Client: The site I'm looking at has a phenylalanine that several nanobody side chains gather around. It belongs to a PPC domain-containing protein from the Parcubacteria group.

The target is: MQVIASHGNQFVFNLARGEELFETLLSWCKENNIAGATLTGLGAADELELAYYHLPTQTYERHQINEEVEILSLNGNLGTLKGEKMLHIHGVFGKRDLSTFGGHLFRLRVSGACEIHLTVLPAPLNRSFDEKTGLNLLCRM

The starting nanobody is: DVQLQASGGGSVQAGGSLRLSCVASQNASRFVALGWYRQVPGSQRERVALIYGDNIVYAGSVEGRFTISRDNAKNSIYLQMNNLKPEDSAVYYCRAQFIDEYWGQGTQVTVSS

Computed backbone of the complex, before any changes:
Amino acid sequence: MQVIASHGNQFVFNLARGEELFETLLSWCKENNIAGATLTGLGAADELELAYYHLPTQTYERHQINEEVEILSLNGNLGTLKGEKMLHIHGVFGKRDLSTFGGHLFRLRVSGACEIHLTVLPAPLNRSFDEKTGLNLLCRM
Amino acid sequence: DVQLQASGGGSVQAGGSLRLSCVASQNASRFVALGWYRQVPGSQRERVALIYGDNIVYAGSVEGRFTISRDNAKNSIYLQMNNLKPEDSAVYYCRAQFIDEYWGQGTQVTVSS
């Protein structure tokens, strides 16, 4: 991953072919002591794991996608759960026929490139388990 | 990678008891939630019991009959099922949650009238 630009709390990254989005971003955030951030992104991927969260059963319906796709939109944040950094990212993707699909993102391998804009927050984003949803929700300190 | 191994299922007559066990391959104290779920064929999976922090929650249908517990030294969670009813027959799955979720393979419980 290459840092293309930085100014104040703003960073622009370029992820290269073969890099995994979560592992790569988390490694940088740990090395740079980032406690909270928001991010957006776009690019291309050739392997990803998406999910739909079925709230009544509190389960993820997971889908493996092993084809070249456009990354039309990534939206997410970096927070902390029990002292561990956690990325929460949703995405919208385009197929060759320009049909779109999306969901909760668990994993993404970059094919062409992936451009990330990250905004560092002045305070951590904390998460805690919520039994009513079964999700790790953003919470106040 | 986390692996969960569920065991202790079996066949029992109504009014009987079973104890389910689930062993995690990693330190169980790092999870934010530990629970038991059950599923009958053709139905959706439902939460039976959950431990999160110092709190325990039960489904209304099992409250007073089932007891969830944990043993962090053994990386294990348990479900003590007393006064079993035919309606309790299902495959029981343990679940551990941290950043991601992890499921056991399931253990069959069959309660005959």

Consultant: Every structure and outcome here is a computed prediction, untested by experiment. That phenylalanine is target F129. Numbering runs sequentially along each chain, with no antibody scheme.

Client: Binder F98, in CDR3, rests against target L81, K82 and E84. Does F98R send binding up, down or flat?

Consultant: Down, in the prediction. The arginine forms a salt bridge with target E84 but gives up L81 and K82, and binder R95 loses a hydrogen bond. The charge pair probably cannot replace the ring's nonpolar packing.

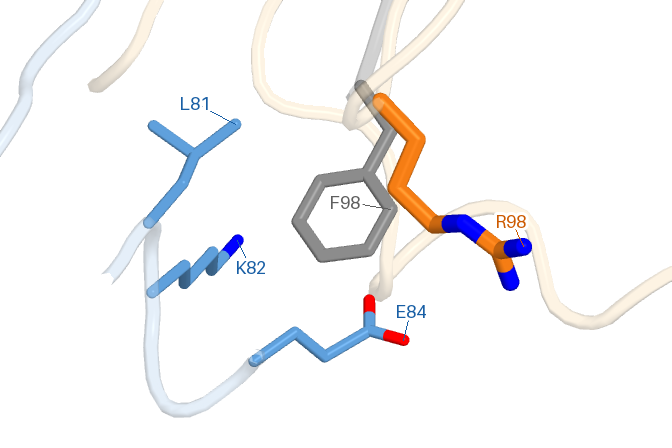
F98R near target L81, K82 and E84, with the old side chain gray, the new one orange and target residues blue. Only one of the repeated predictions is pictured each time, with dashes for its possible hydrogen bonds; the text counts only contacts that most of the models share.

Client: Binder L50, in CDR2, lies against target F129 and E131. What would you expect L50R to do to binding?

Consultant: Probably strengthen it, so this design becomes the current lead. Arginine still touches F129, adds a salt bridge and a hydrogen bond to E131's backbone, and hydrogen-bonds to target Q58. Its long stem and charged tip seem to suit an aromatic ring beside an acid.

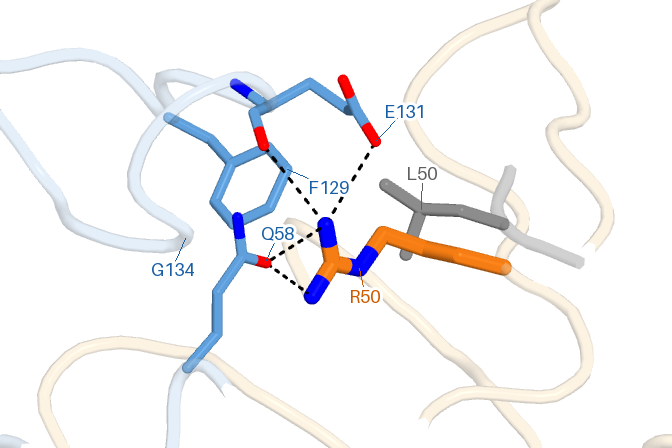
L50R with target Q58, F129, E131 and G134.

Client: Binder A33, in CDR1, touches target F129, and binder Y52, in CDR2, touches F129 and E131. Does A33G+Y52W compromise recognition?

Consultant: Yes, severely, as modelled. No reliable binding arrangement emerges. Losing a methyl group or enlarging the ring could each spoil the fit around F129.

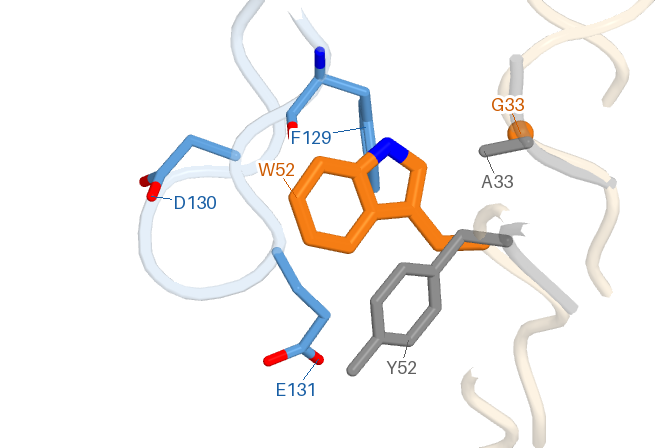
A33G+Y52W laid onto the earlier pose, by target F129, D130 and E131.

Client: The backbone of binder S29, in CDR1, hydrogen-bonds to target K82, while binder I99, in CDR3, meets target M86. Which way does S29R+I99L go?

Consultant: Predicted binding goes far down. The complex is too uncertain to interpret, and this pair alone cannot show which substitution is responsible.

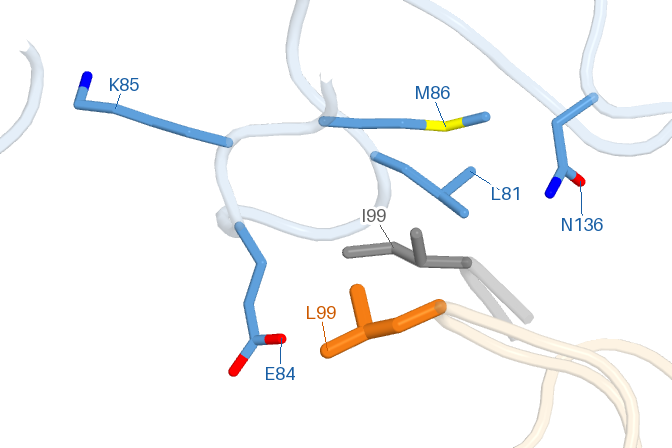
I99L from the paired design, laid onto the earlier pose near target E84 and M86.

Client: Binder V32, in CDR1, nestles against target L81, K82 and F129. Binder R95, in CDR3, hydrogen-bonds to target Q58's backbone. Your expectation for V32N+R95W?

Consultant: Probably much weaker binding. Asparagine keeps F129 and hydrogen-bonds to target N136, but leaves L81 and K82. Tryptophan trades the Q58 bond for F129, which binder R50 no longer touches. Either lost packing or crowding could be to blame.

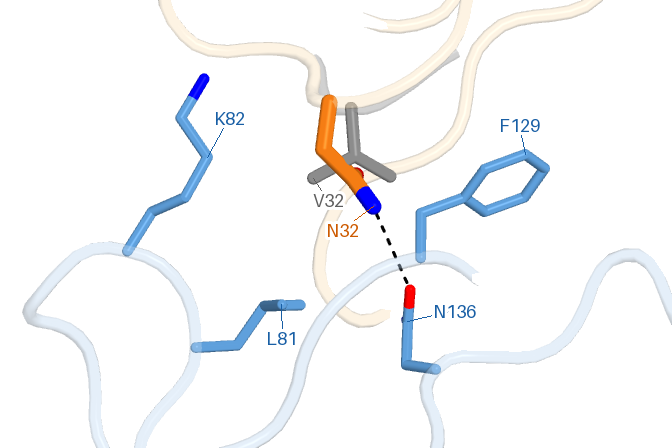
V32N from the paired design, with target L81, K82, F129 and N136.

Client: Does I99L alone, changing the residue against target M86, harm recognition?

Consultant: Yes, badly, the prediction says, with no dependable placement. So this substitution suffices for a large loss without S29R. Leucine is as greasy as isoleucine but branches farther from the backbone, suggesting that shape matters here.

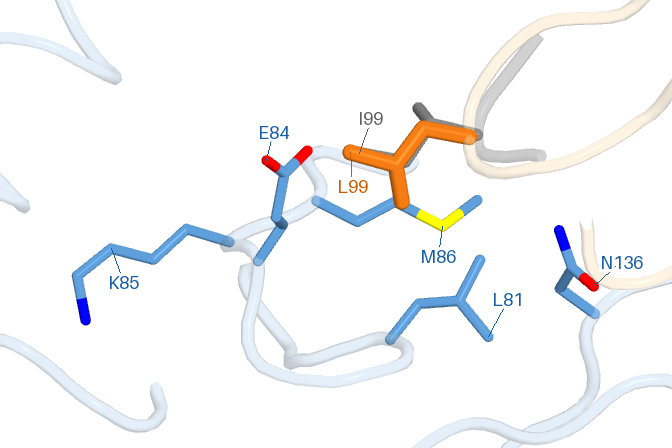
I99L laid onto the earlier pose, near target L81, E84 and M86.

Client: Binder I56, in CDR2, has no lasting target contact, and I99 has its contact with target M86. Up, down or flat for I56A+I99T?

Consultant: Up, as computed, and both substitutions join R50 in the current lead. Threonine keeps M86 and adds target E84, while A56 stays clear. Threonine branches like isoleucine and may suit an acidic neighbor, but neither substitution can take sole credit.

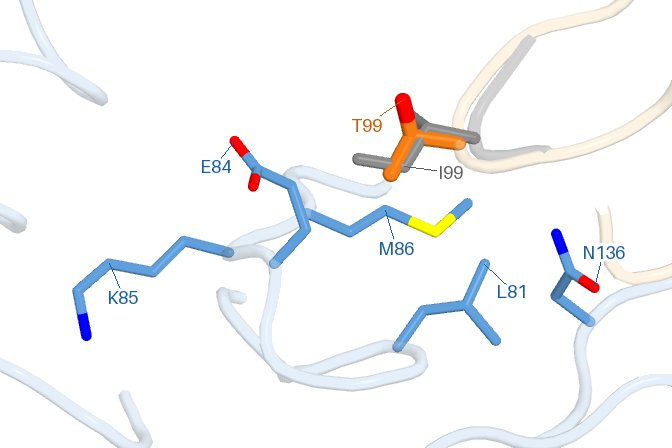
I99T from the paired design, near target E84 and M86.

Client: Binder R30, in CDR1, bonds to target K82 through its backbone, and binder R95 bonds to target Q58's backbone. What might R30I+R95L do?

Consultant: Probably weaken binding greatly. I30 retains the backbone bond, but L95 has no stable contact. Binder Y37 picks up the Q58 bond, while binder R50 loses its bond to target E131's backbone and binder W103 leaves target T59. Both designs replacing R95 fare poorly, which casts suspicion there, though each carries another substitution.

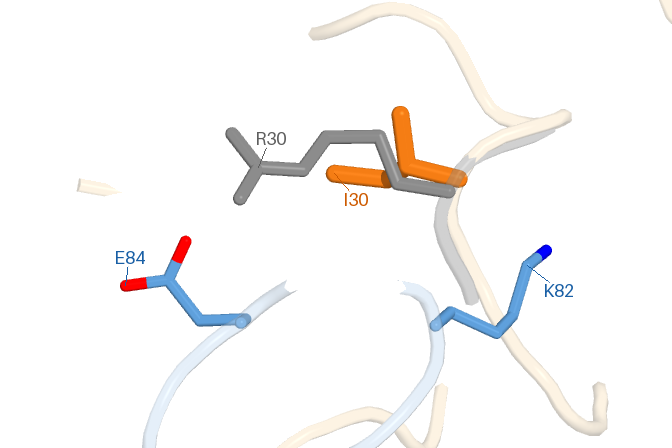
R30I from the paired design, with target K82 and E84.

Client: Binder G53 and N55, in CDR2, make no persistent target contact. Does G53D+N55K compromise recognition?

Consultant: No, predicted recognition improves, and the current lead takes both. Neither new residue engages the target steadily, so contacts don't explain the gain. An effect on loop shape is only a guess.

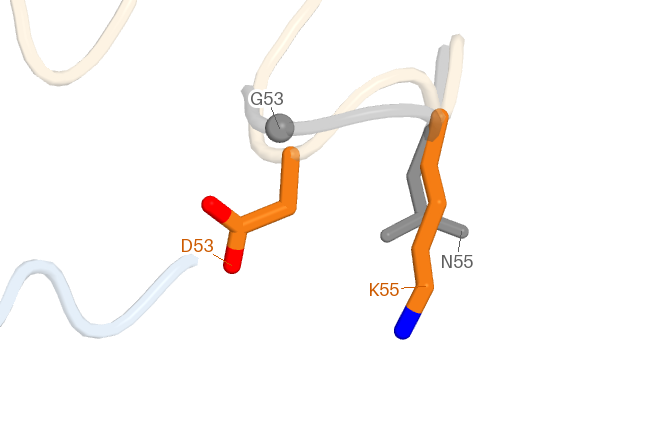
G53D+N55K, with no target residue close enough to draw.

Client: Binder A33 sits against target F129. Where does A33R take binding?

Consultant: Sharply down, in the model, with no trustworthy complex. The space beside F129 is probably too tight for a long, charged side chain.

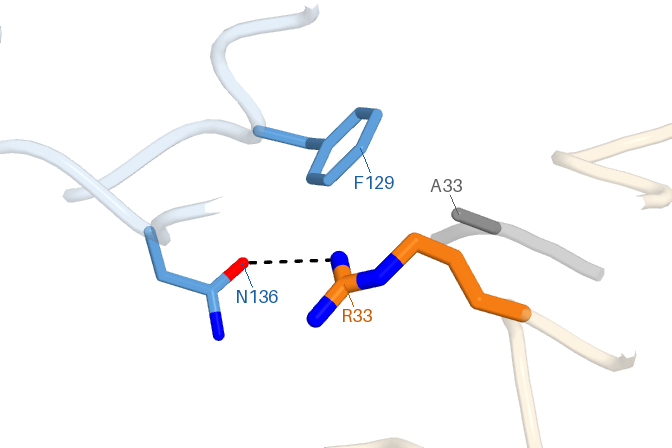
A33R with target F129 and N136.

Client: Binder D100, in CDR3, forms a salt bridge with target R62 and touches target F106. What do you expect from D100E?

Consultant: Probably weaker binding. Glutamate holds neither contact, although binder E101 now leans on R62. The charge is unchanged, so the extra carbon likely puts the acid out of position.

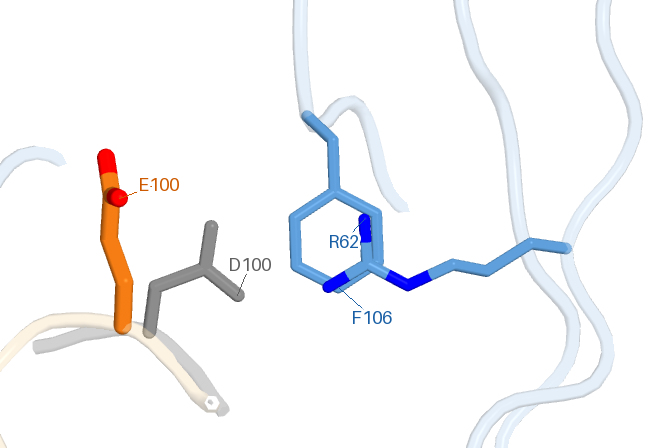
D100E with target R62 and F106.

Client: Binder A33 touches target F129, and binder R50 engages target Q58, F129 and E131. Does recognition suffer with A33L+R50K?

Consultant: Yes, heavily, by prediction. Leucine still touches F129. Lysine keeps the Q58 bond and E131 salt bridge, but loses F129 and the bond to E131's backbone. Binder R47 and V57 also lose contacts with E131, and binder T99 leaves target E84. Leucine's bulk or the loss of arginine's broad tip could be responsible.

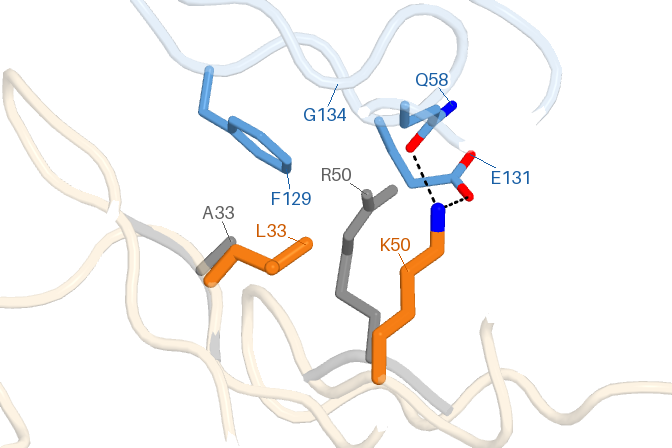
A33L+R50K with target Q58, F129, E131 and G134.

Client: Binder Y52 covers target F129 and E131. Binder E101, in CDR3, touches target Y60 and pairs with target R62. Up, down or flat for Y52N+E101Q?

Consultant: Far down, as predicted. Asparagine only grazes its partners. Glutamine keeps Y60 and bonds to target Q58's backbone, but forfeits the salt bridge. Binder R47, V57 and T99 lose the same contacts as before. Removing the ring and removing the charge are both plausible causes.

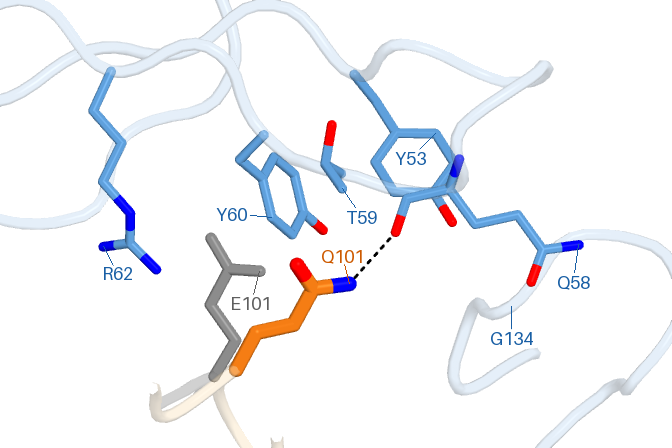
E101Q from the paired design, near target Q58, Y60 and R62.

Client: What would A33G alone do, given alanine's contact with target F129?

Consultant: Probably weaken binding. Glycine loses that contact, and although binder Q97 now touches F129, binder R30 loses its bond to target K82. With larger residues also faring poorly, a methyl group looks like the size that fits.

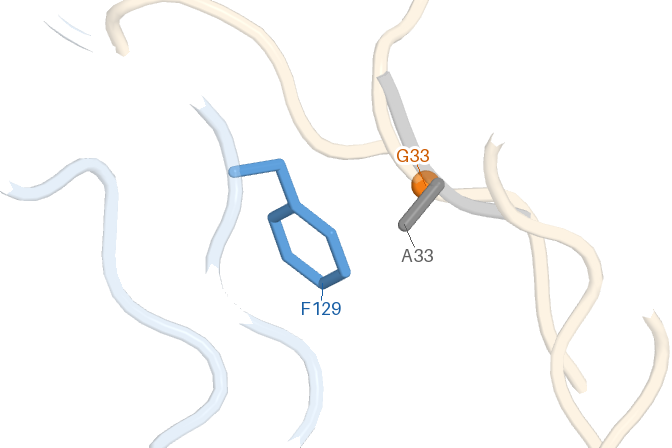
A33G beside target F129.

Client: Binder V32 contacts target L81, K82 and F129, and binder Y52 contacts F129 and E131. Does V32L+Y52R impair recognition?

Consultant: Yes, the modelled loss is large, and the nanobody finds no convincing position. Both substitutions reshape the surface around F129, so I can't separate their effects.

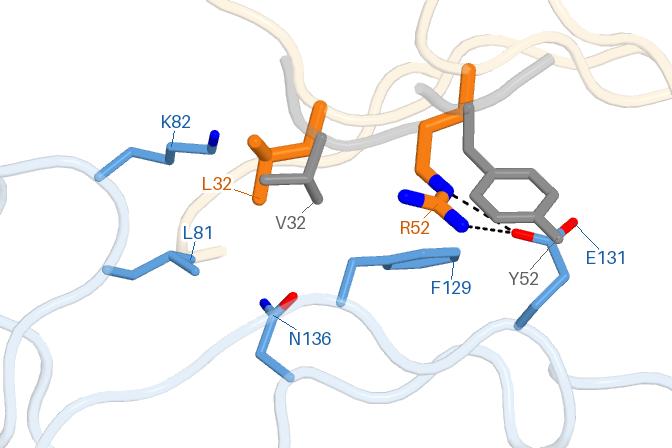
V32L+Y52R laid onto the earlier pose, near target L81, K82, F129 and E131.

Client: Binder S29 has its backbone bond to target K82, and binder A33 meets target F129. Which direction for S29T+A33L?

Consultant: Predicted binding falls steeply, leaving no reliable structure. Crowding at binder position 33 would fit the earlier designs, but S29T may contribute.

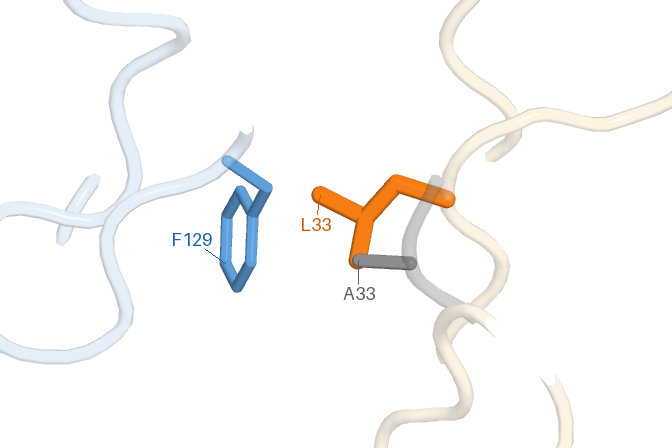
A33L from the paired design, laid onto the earlier pose beside target F129.

Client: Binder S29 bonds to target K82, and binder T99 touches target E84 and M86. What would you expect from S29D+T99I?

Consultant: Probably about no change in binding, so the current lead stays. Aspartate preserves the backbone bond, and isoleucine keeps M86 but drops E84. Unless the effects cancel, position 99 accepts either residue, which cautions against crediting threonine for the earlier gain.

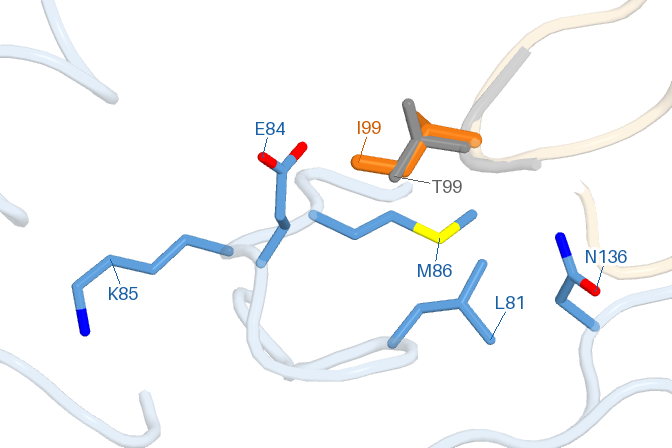
T99I from the paired design, near target E84 and M86.

Client: Which design is best overall?

Consultant: The one carrying L50R+G53D+N55K+I56A+I99T, predicted to bind far better than the start, with a confidently modelled interface.

Its sequence is: DVQLQASGGGSVQAGGSLRLSCVASQNASRFVALGWYRQVPGSQRERVARIYDDKAVYAGSVEGRFTISRDNAKNSIYLQMNNLKPEDSAVYYCRAQFTDEYWGQGTQVTVSS

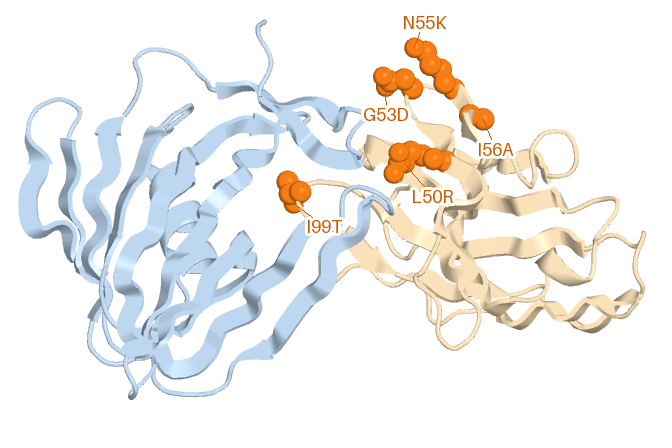
The final complex, target pale blue and binder pale orange, with side chains changed from the start as orange spheres.

Client: So what does this target want from a binder?

Consultant: The predictions favor a snug fit around target F129, made by binder V32, A33 and Y52, with alanine's size the best supported. They favor arginine at binder position 50, spanning target Q58, F129 and E131, with binder R47 also pairing with E131.

In CDR3, they favor aromatic F98 against target L81 and K82, threonine or isoleucine at 99 against target M86, and the short acid D100 at target R62. Binder R95 and E101 look worth keeping, though they, like V32 and Y52, change only in paired designs. Binder S29 and R30 hold target K82 through their backbones, so their side chains may matter less.

They argue against bulk or glycine at binder position 33, arginine at 98, leucine at 99 and glutamate at 100. Even a substitution that preserves charge or greasiness can be costly when its shape differs.